Q: The target is nascent polypeptide-associated complex protein from Candidatus Woesearchaeota, possibly a single domain of it.

Target sequence: MIPGMNKRQMEQAMRRLGIKQEELDAEQVVIRTADYDLVIDSPHVAKVNAMGQESYQITGDAVRVEREQPAVTIDADDIATVAAQAGVSEEEARAALEEAKGDLAAAILALQG

Starting nanobody, numbered sequentially along the chain: QVQLVESGGGLVQAGASLRLSCAASGSSVDFDNGIFGWYRQAPGKQRELVAAILLSGGTTNYADSVKGRFTISRDRAKNMVYLQMNSLKPEDTAVYYCNFLAIILFEIYSSWGQGTQVTVSS

A: Every structure and every verdict on binding here comes from computation rather than experiment.

Q: What does L101N do in the binder's CDR3?

A: It gives a poorer predicted binder, so the starting sequence remains the working design. Leu101 rests against the target's helical Met10, while the asparagine variant cannot be placed reliably. A polar amide probably suits that greasy neighbor badly.

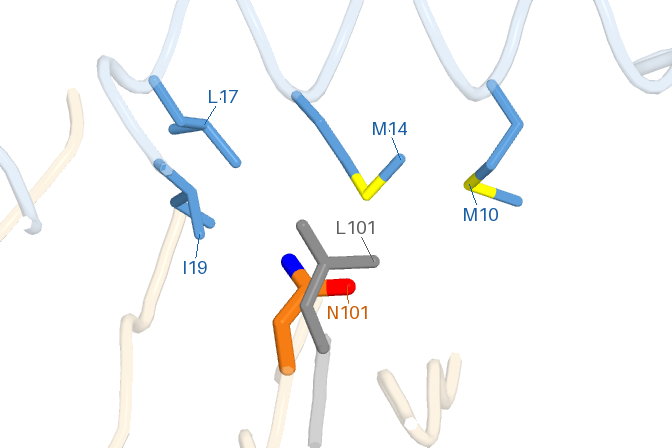
L101N is shown near target Met10, Met14, Leu17 and Ile19, with the old side chain gray, the new one orange and target residues blue. The close-ups each come from a single predicted structure, whose polar contacts are dashed; a bond that most other predictions lack is treated as absent in the text.

Q: And N99L/L101T, both in CDR3?

A: Computed binding goes down, and the pair is dropped. Binder Asn99 only grazes target Met10, Leu101 packs against it, and the variant's placement is uncertain. Losing the leucine may again be the cost, though N99L could contribute.

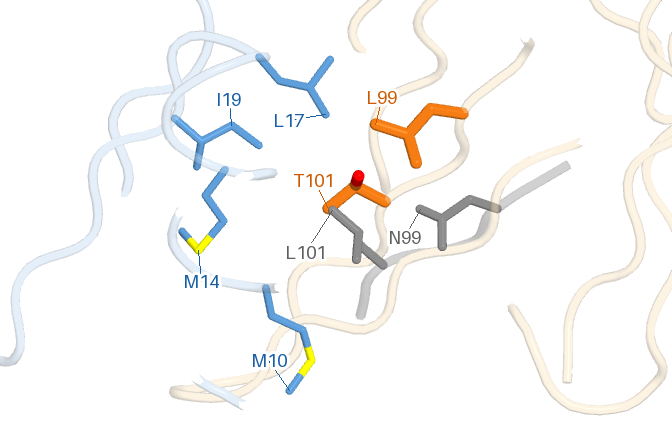
N99L/L101T is shown with target Met10, Met14, Leu17 and Ile19.

Q: What about F106L, further along CDR3?

A: Predicted binding is about the same, so Phe106 stays. It lies against target Glu23, Val45 and Ala46 and makes a backbone hydrogen bond to Gln21. Leucine loses that bond and Val45 but adds packing with Gln21 and Glu22, suggesting that these strands do not require a ring here.

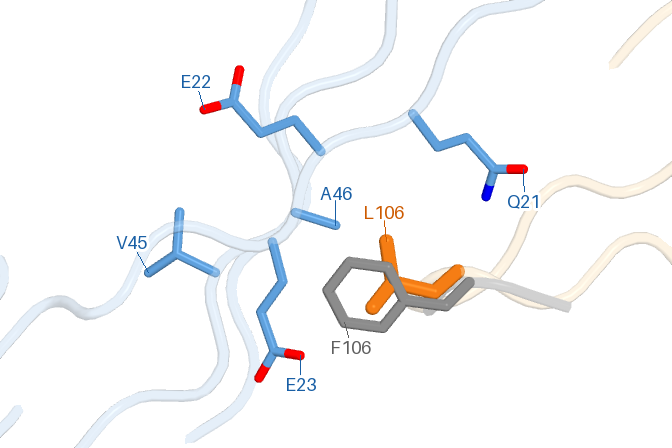
F106L is shown with target Gln21, Glu22, Glu23, Val45 and Ala46.

Q: How does T59N/L105F fare, pairing CDR2 with CDR3?

A: It outperforms in silico and becomes the working design. Binder Asn59 keeps threonine's contact with target Met51 and adds a hydrogen bond to its backbone. Phe105 retains leucine's backbone bond to target Gln57 while settling against His44, Ala46, Gln57, Ile58 and Thr59. Binder Phe106 also gains packing with target Gln21 and Glu22. Both the amide's bond and the ring's broad surface could help, and their effects cannot be separated.

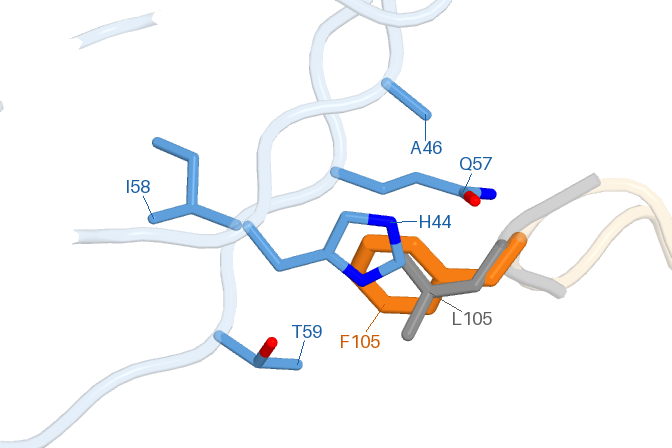
L105F is shown with target His44, Ala46, Gln57, Ile58 and Thr59.

Q: What happens with I53N/N59E in CDR2?

A: Computed binding falls sharply, and the pair is discarded. Binder Ile53 only brushes target Met51, whereas Asn59 bonds to its backbone. The variant has no dependable docking position. Glutamate lacks asparagine's side-chain hydrogen bond donor, and a polar residue at 53 might unsettle the nanobody's fold, so either could be responsible.

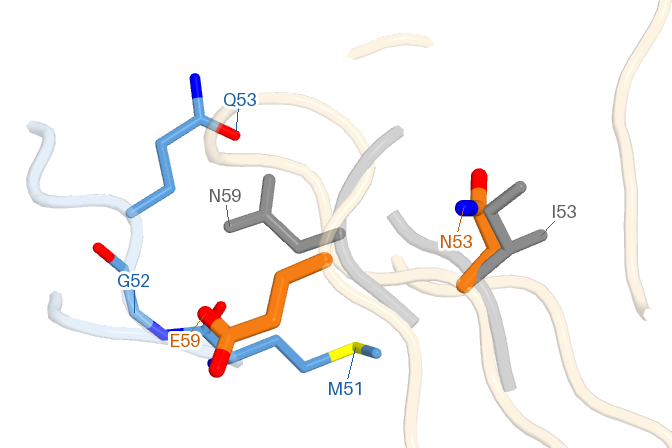
I53N/N59E is overlaid on the earlier design's pose, with target Met51, Gly52 and Gln53.

Q: And S110T, late in CDR3?

A: Predicted binding holds level, and serine stays. Threonine's extra methyl turns a glancing contact with target Met10 into packing, but binder Leu49 loses a backbone hydrogen bond to target Arg16. The changes may offset each other.

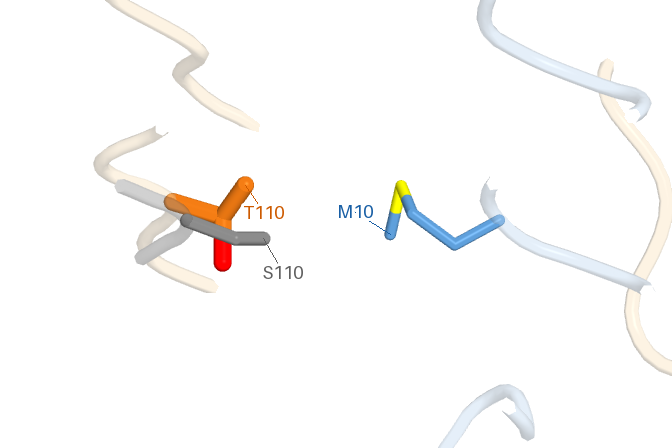
S110T is shown beside target Met10.

Q: What does I103N do in the middle of CDR3?

A: It is a much poorer predicted binder and is set aside. Ile103 nestles against target Ile19, Gln21 and Val48, with a backbone hydrogen bond to Gln57. With asparagine, no reliable complex emerges. This largely nonpolar site probably needs a hydrophobic side chain, since burying an amide means giving up its bonds to water.

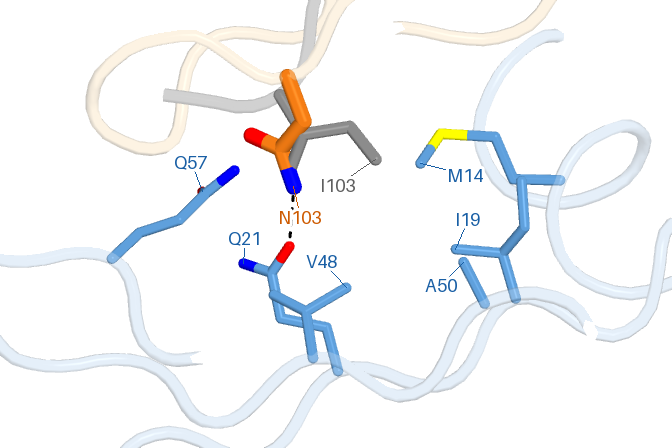
I103N is shown with target Met14, Ile19, Gln21, Val48, Ala50 and Gln57.

Q: How about D32S/F106L, in CDR1 and CDR3?

A: Computed binding goes up, and both substitutions enter the working design. Neither aspartate nor serine at 32 touches the target consistently. Leu106 keeps phenylalanine's backbone bond to target Gln21 and its packing with Gln21, Glu23 and Ala46, losing Glu22. Binder Phe105 trades its packing with target Gln57, Ile58 and Thr59 for Val45, while binder Leu54 and Ile108 pick up target Met51 and Met10, respectively. F106L alone was neutral in an earlier background, and the contacts do not clearly explain this gain.

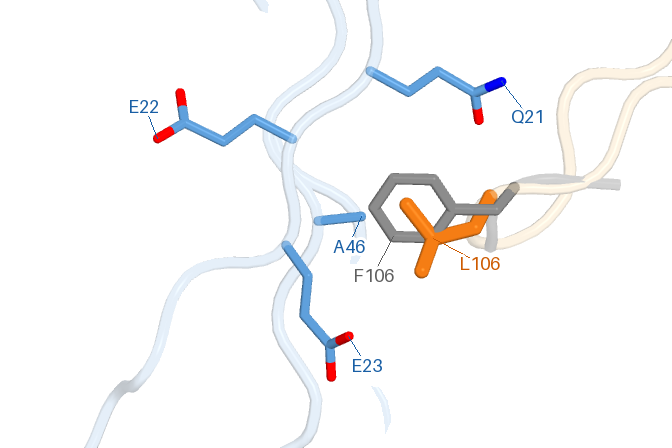
F106L is shown with target Gln21, Glu22, Glu23 and Ala46.

Q: What comes of F105W in CDR3?

A: There is little change in silico, so Phe105 remains. Tryptophan keeps the contacts with target His44, Val45 and Ala46 and the backbone bond to Gln57, adding packing with Gln57 and a backbone bond to Gln21. The strand surface seems to accommodate the larger ring without rewarding it.

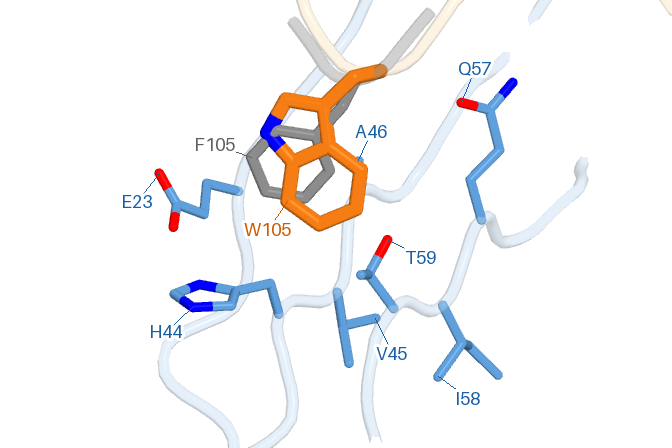
F105W is shown with target Glu23, His44, Val45, Ala46, Gln57, Ile58 and Thr59.

Q: And L106S next door?

A: It is a comparable predicted binder, and leucine is retained. Serine merely skims target Gln21 and Glu23, giving up leucine's packing and backbone bond. Binder Phe105 now bonds to target Gln21 instead, which may compensate. The side chain at 106 appears dispensable.

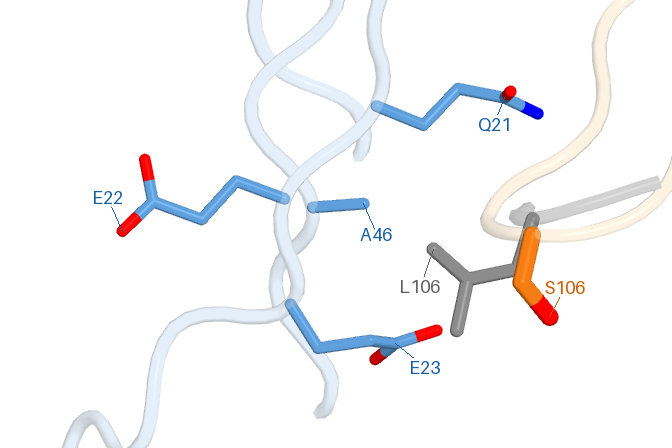
L106S is shown with target Gln21, Glu22, Glu23 and Ala46.

Q: What does S56Y do in CDR2?

A: Computed binding hardly moves, so serine stays. Its hydrogen bond to target Gln53 gives way to a faint touch from tyrosine. Elsewhere, binder Asn33 gains a hydrogen bond to target Ser55, and binder Leu54 loses target Met51. The serine's bond may be worth little, or be compensated.

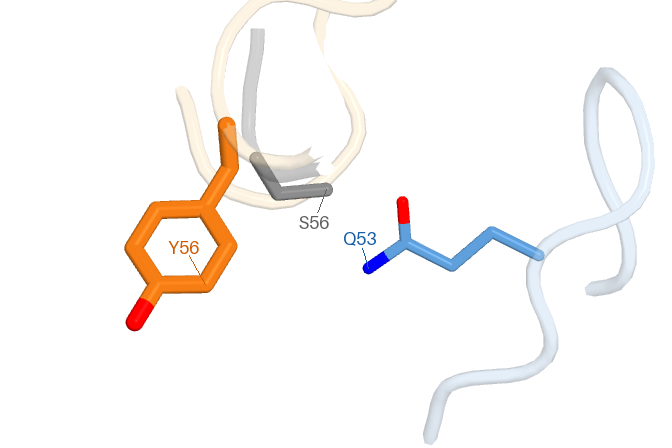
S56Y is shown beside target Gln53.

Q: How does E107D fare in CDR3?

A: It is a better predicted binder and is carried forward. Glu107 scarcely meets target Gln21, whereas Asp107 makes a backbone hydrogen bond to it. Binder Phe105 also gains a backbone bond to that glutamine and packing with target Gln57 and Ile58, while binder Leu106 loses its bond. The charge is unchanged, so the shorter side chain may favor a loop shape that fits the strands more closely.

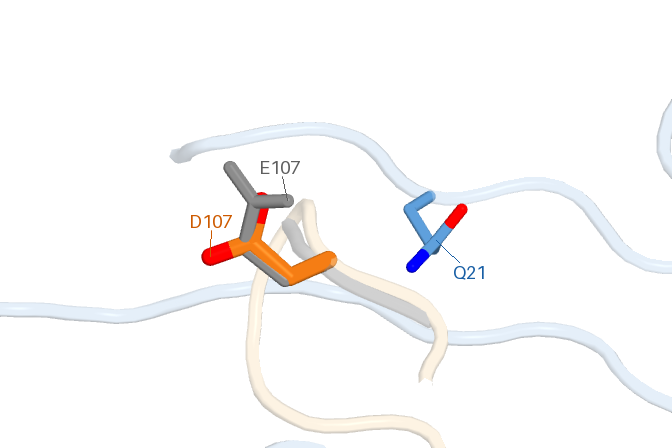
E107D is shown beside target Gln21.

Q: What about S110E, also in CDR3?

A: This variant outperforms in silico and takes over as the working design. Serine makes only marginal contact with target Met5 and Met10. Glutamate lies against Gly4 and Met10 and hydrogen-bonds to the backbone of Met5. Binder Arg47 gains a bond to the backbone of target Pro3, although binder Tyr39 and Leu101 lose target Met5 and Met10, respectively. Since threonine touched Met10 without benefit, glutamate's advantage probably lies in reaching the backbone of the target's N-terminal loop.

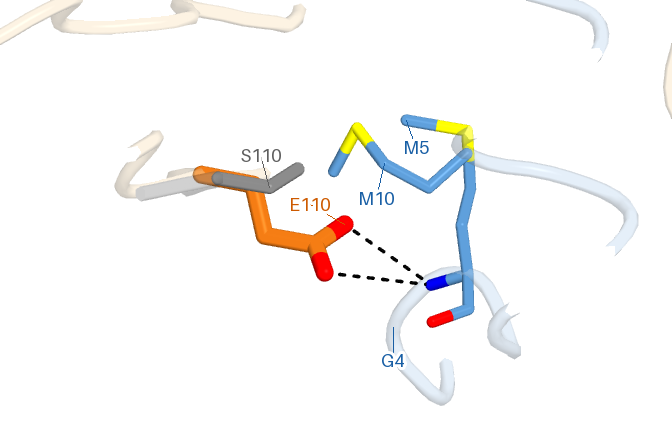
S110E is shown with target Gly4, Met5 and Met10.

Q: And I53V in CDR2?

A: Predicted binding is essentially unchanged, and isoleucine stays. Both residues sit at the fringe of target Met51. Valine preserves the branched, hydrophobic character, which may be all this position needs.

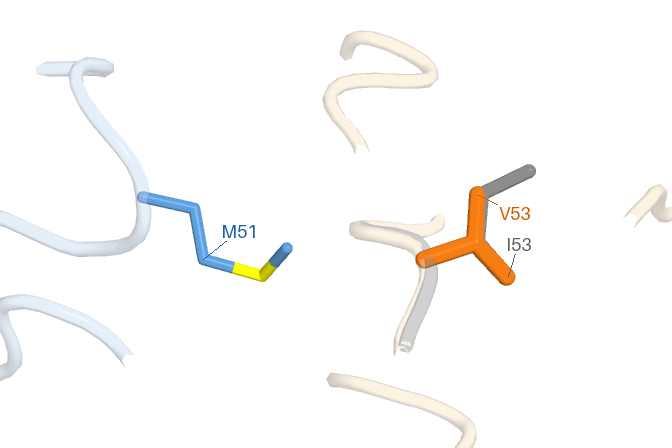
I53V is shown beside target Met51.

Q: What happens with S56A in the same loop?

A: It performs about equally in silico and is not adopted. Alanine lacks the hydroxyl that bonds to target Gln53 and only grazes that residue. Taken with tyrosine, this suggests the bond contributes little.

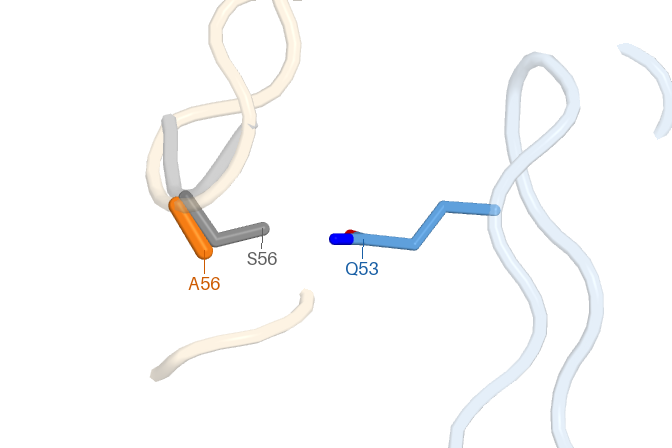
S56A is shown beside target Gln53.

Q: How does N33L/I104P do, in CDR1 and CDR3?

A: It underperforms by a wide margin in silico and is rejected. Leu33 exchanges asparagine's hydrogen bond to target Ser55 for packing with Val48. Pro104, like isoleucine, makes only light contact around target Gln57. The nanobody shifts, gaining contacts with target Ala13 and Arg16, while binder Arg47, Leu54 and Asn61 lose target Pro3, Met51 and Leu17, respectively. Proline may distort a stretch that binds through its backbone, but N33L could share the blame.

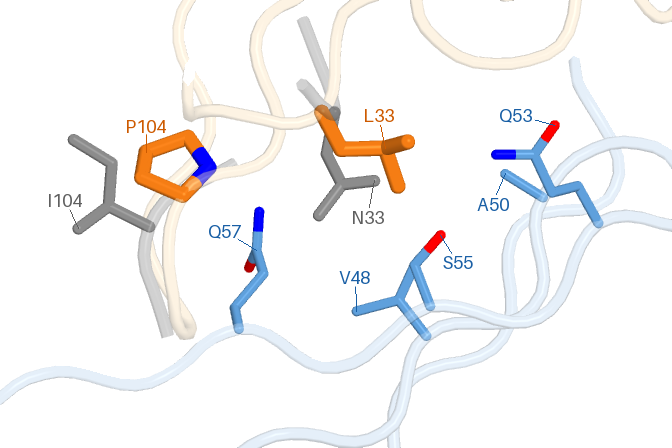
N33L/I104P is shown with target Val48, Ala50, Gln53, Ser55 and Gln57.

Q: And N33L/D107G, in the same two loops?

A: Computed binding goes down, leaving the working design as it is. Leu33 loses the bond to target Ser55 and finds no stable partner. Gly107 keeps aspartate's backbone bond to target Gln21, and binder Ile104 gains one. However, binder Phe105 loses its backbone bonds to target Gln21 and Gln57, and binder Ile103 loses packing with Gln21. Glycine may loosen the loop, or the missing asparagine may matter, as neither substitution is isolated.

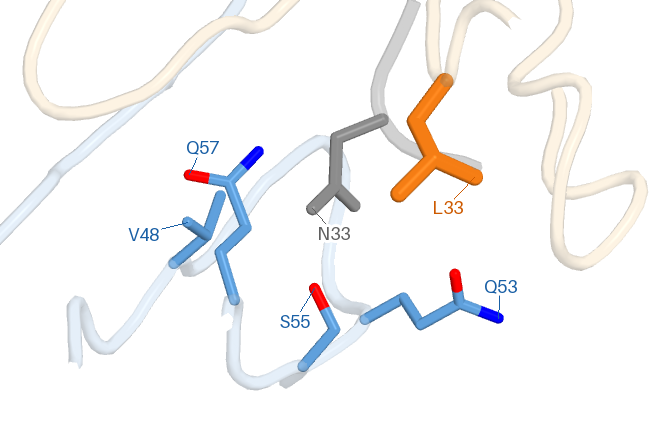
N33L is shown with target Val48, Gln53, Ser55 and Gln57.

Q: Which design comes out best overall?

A: The one carrying D32S/T59N/L105F/F106L/E107D/S110E. It is a far better predicted binder than the start, with a confidently modelled interface.

Final sequence: QVQLVESGGGLVQAGASLRLSCAASGSSVDFSNGIFGWYRQAPGKQRELVAAILLSGGNTNYADSVKGRFTISRDRAKNMVYLQMNSLKPEDTAVYYCNFLAIIFLDIYESWGQGTQVTVSS

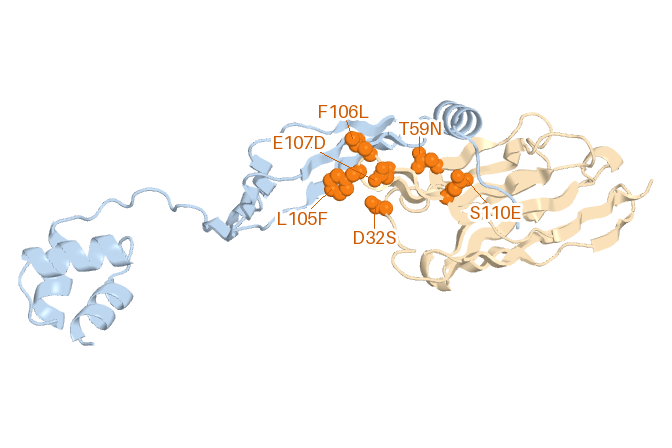
The final complex shows the target in pale blue, the binder in pale orange and side chains that differ from the start as orange spheres.

Q: What does this target want from a binder?

A: The predictions favor a CDR3 that holds target Gln21 and Gln57 through backbone hydrogen bonds. Within it, they favor hydrophobic Ile103 against target Ile19 and Val48, aspartate over glutamate at 107, and Glu110 reaching the backbone of target Met5. An aromatic residue at 105 fits the strands around target His44 and Ala46, and Asn59 bonds to target Met51, though these two are supported as a pair.

Binder Ile35, Leu49, Leu54, Ile108 and Trp112, never varied, supply hydrophobic contacts with the target's Leu17, Ile19 and methionines. Binder positions 56 and 106 tolerate varied side chains, and 53 accepts valine.

The predictions disfavor asparagine at 101 and especially at 103. They also argue against N99L/L101T, I53N/N59E, and N33L paired with either proline at 104 or glycine at 107, without showing which partner does the harm.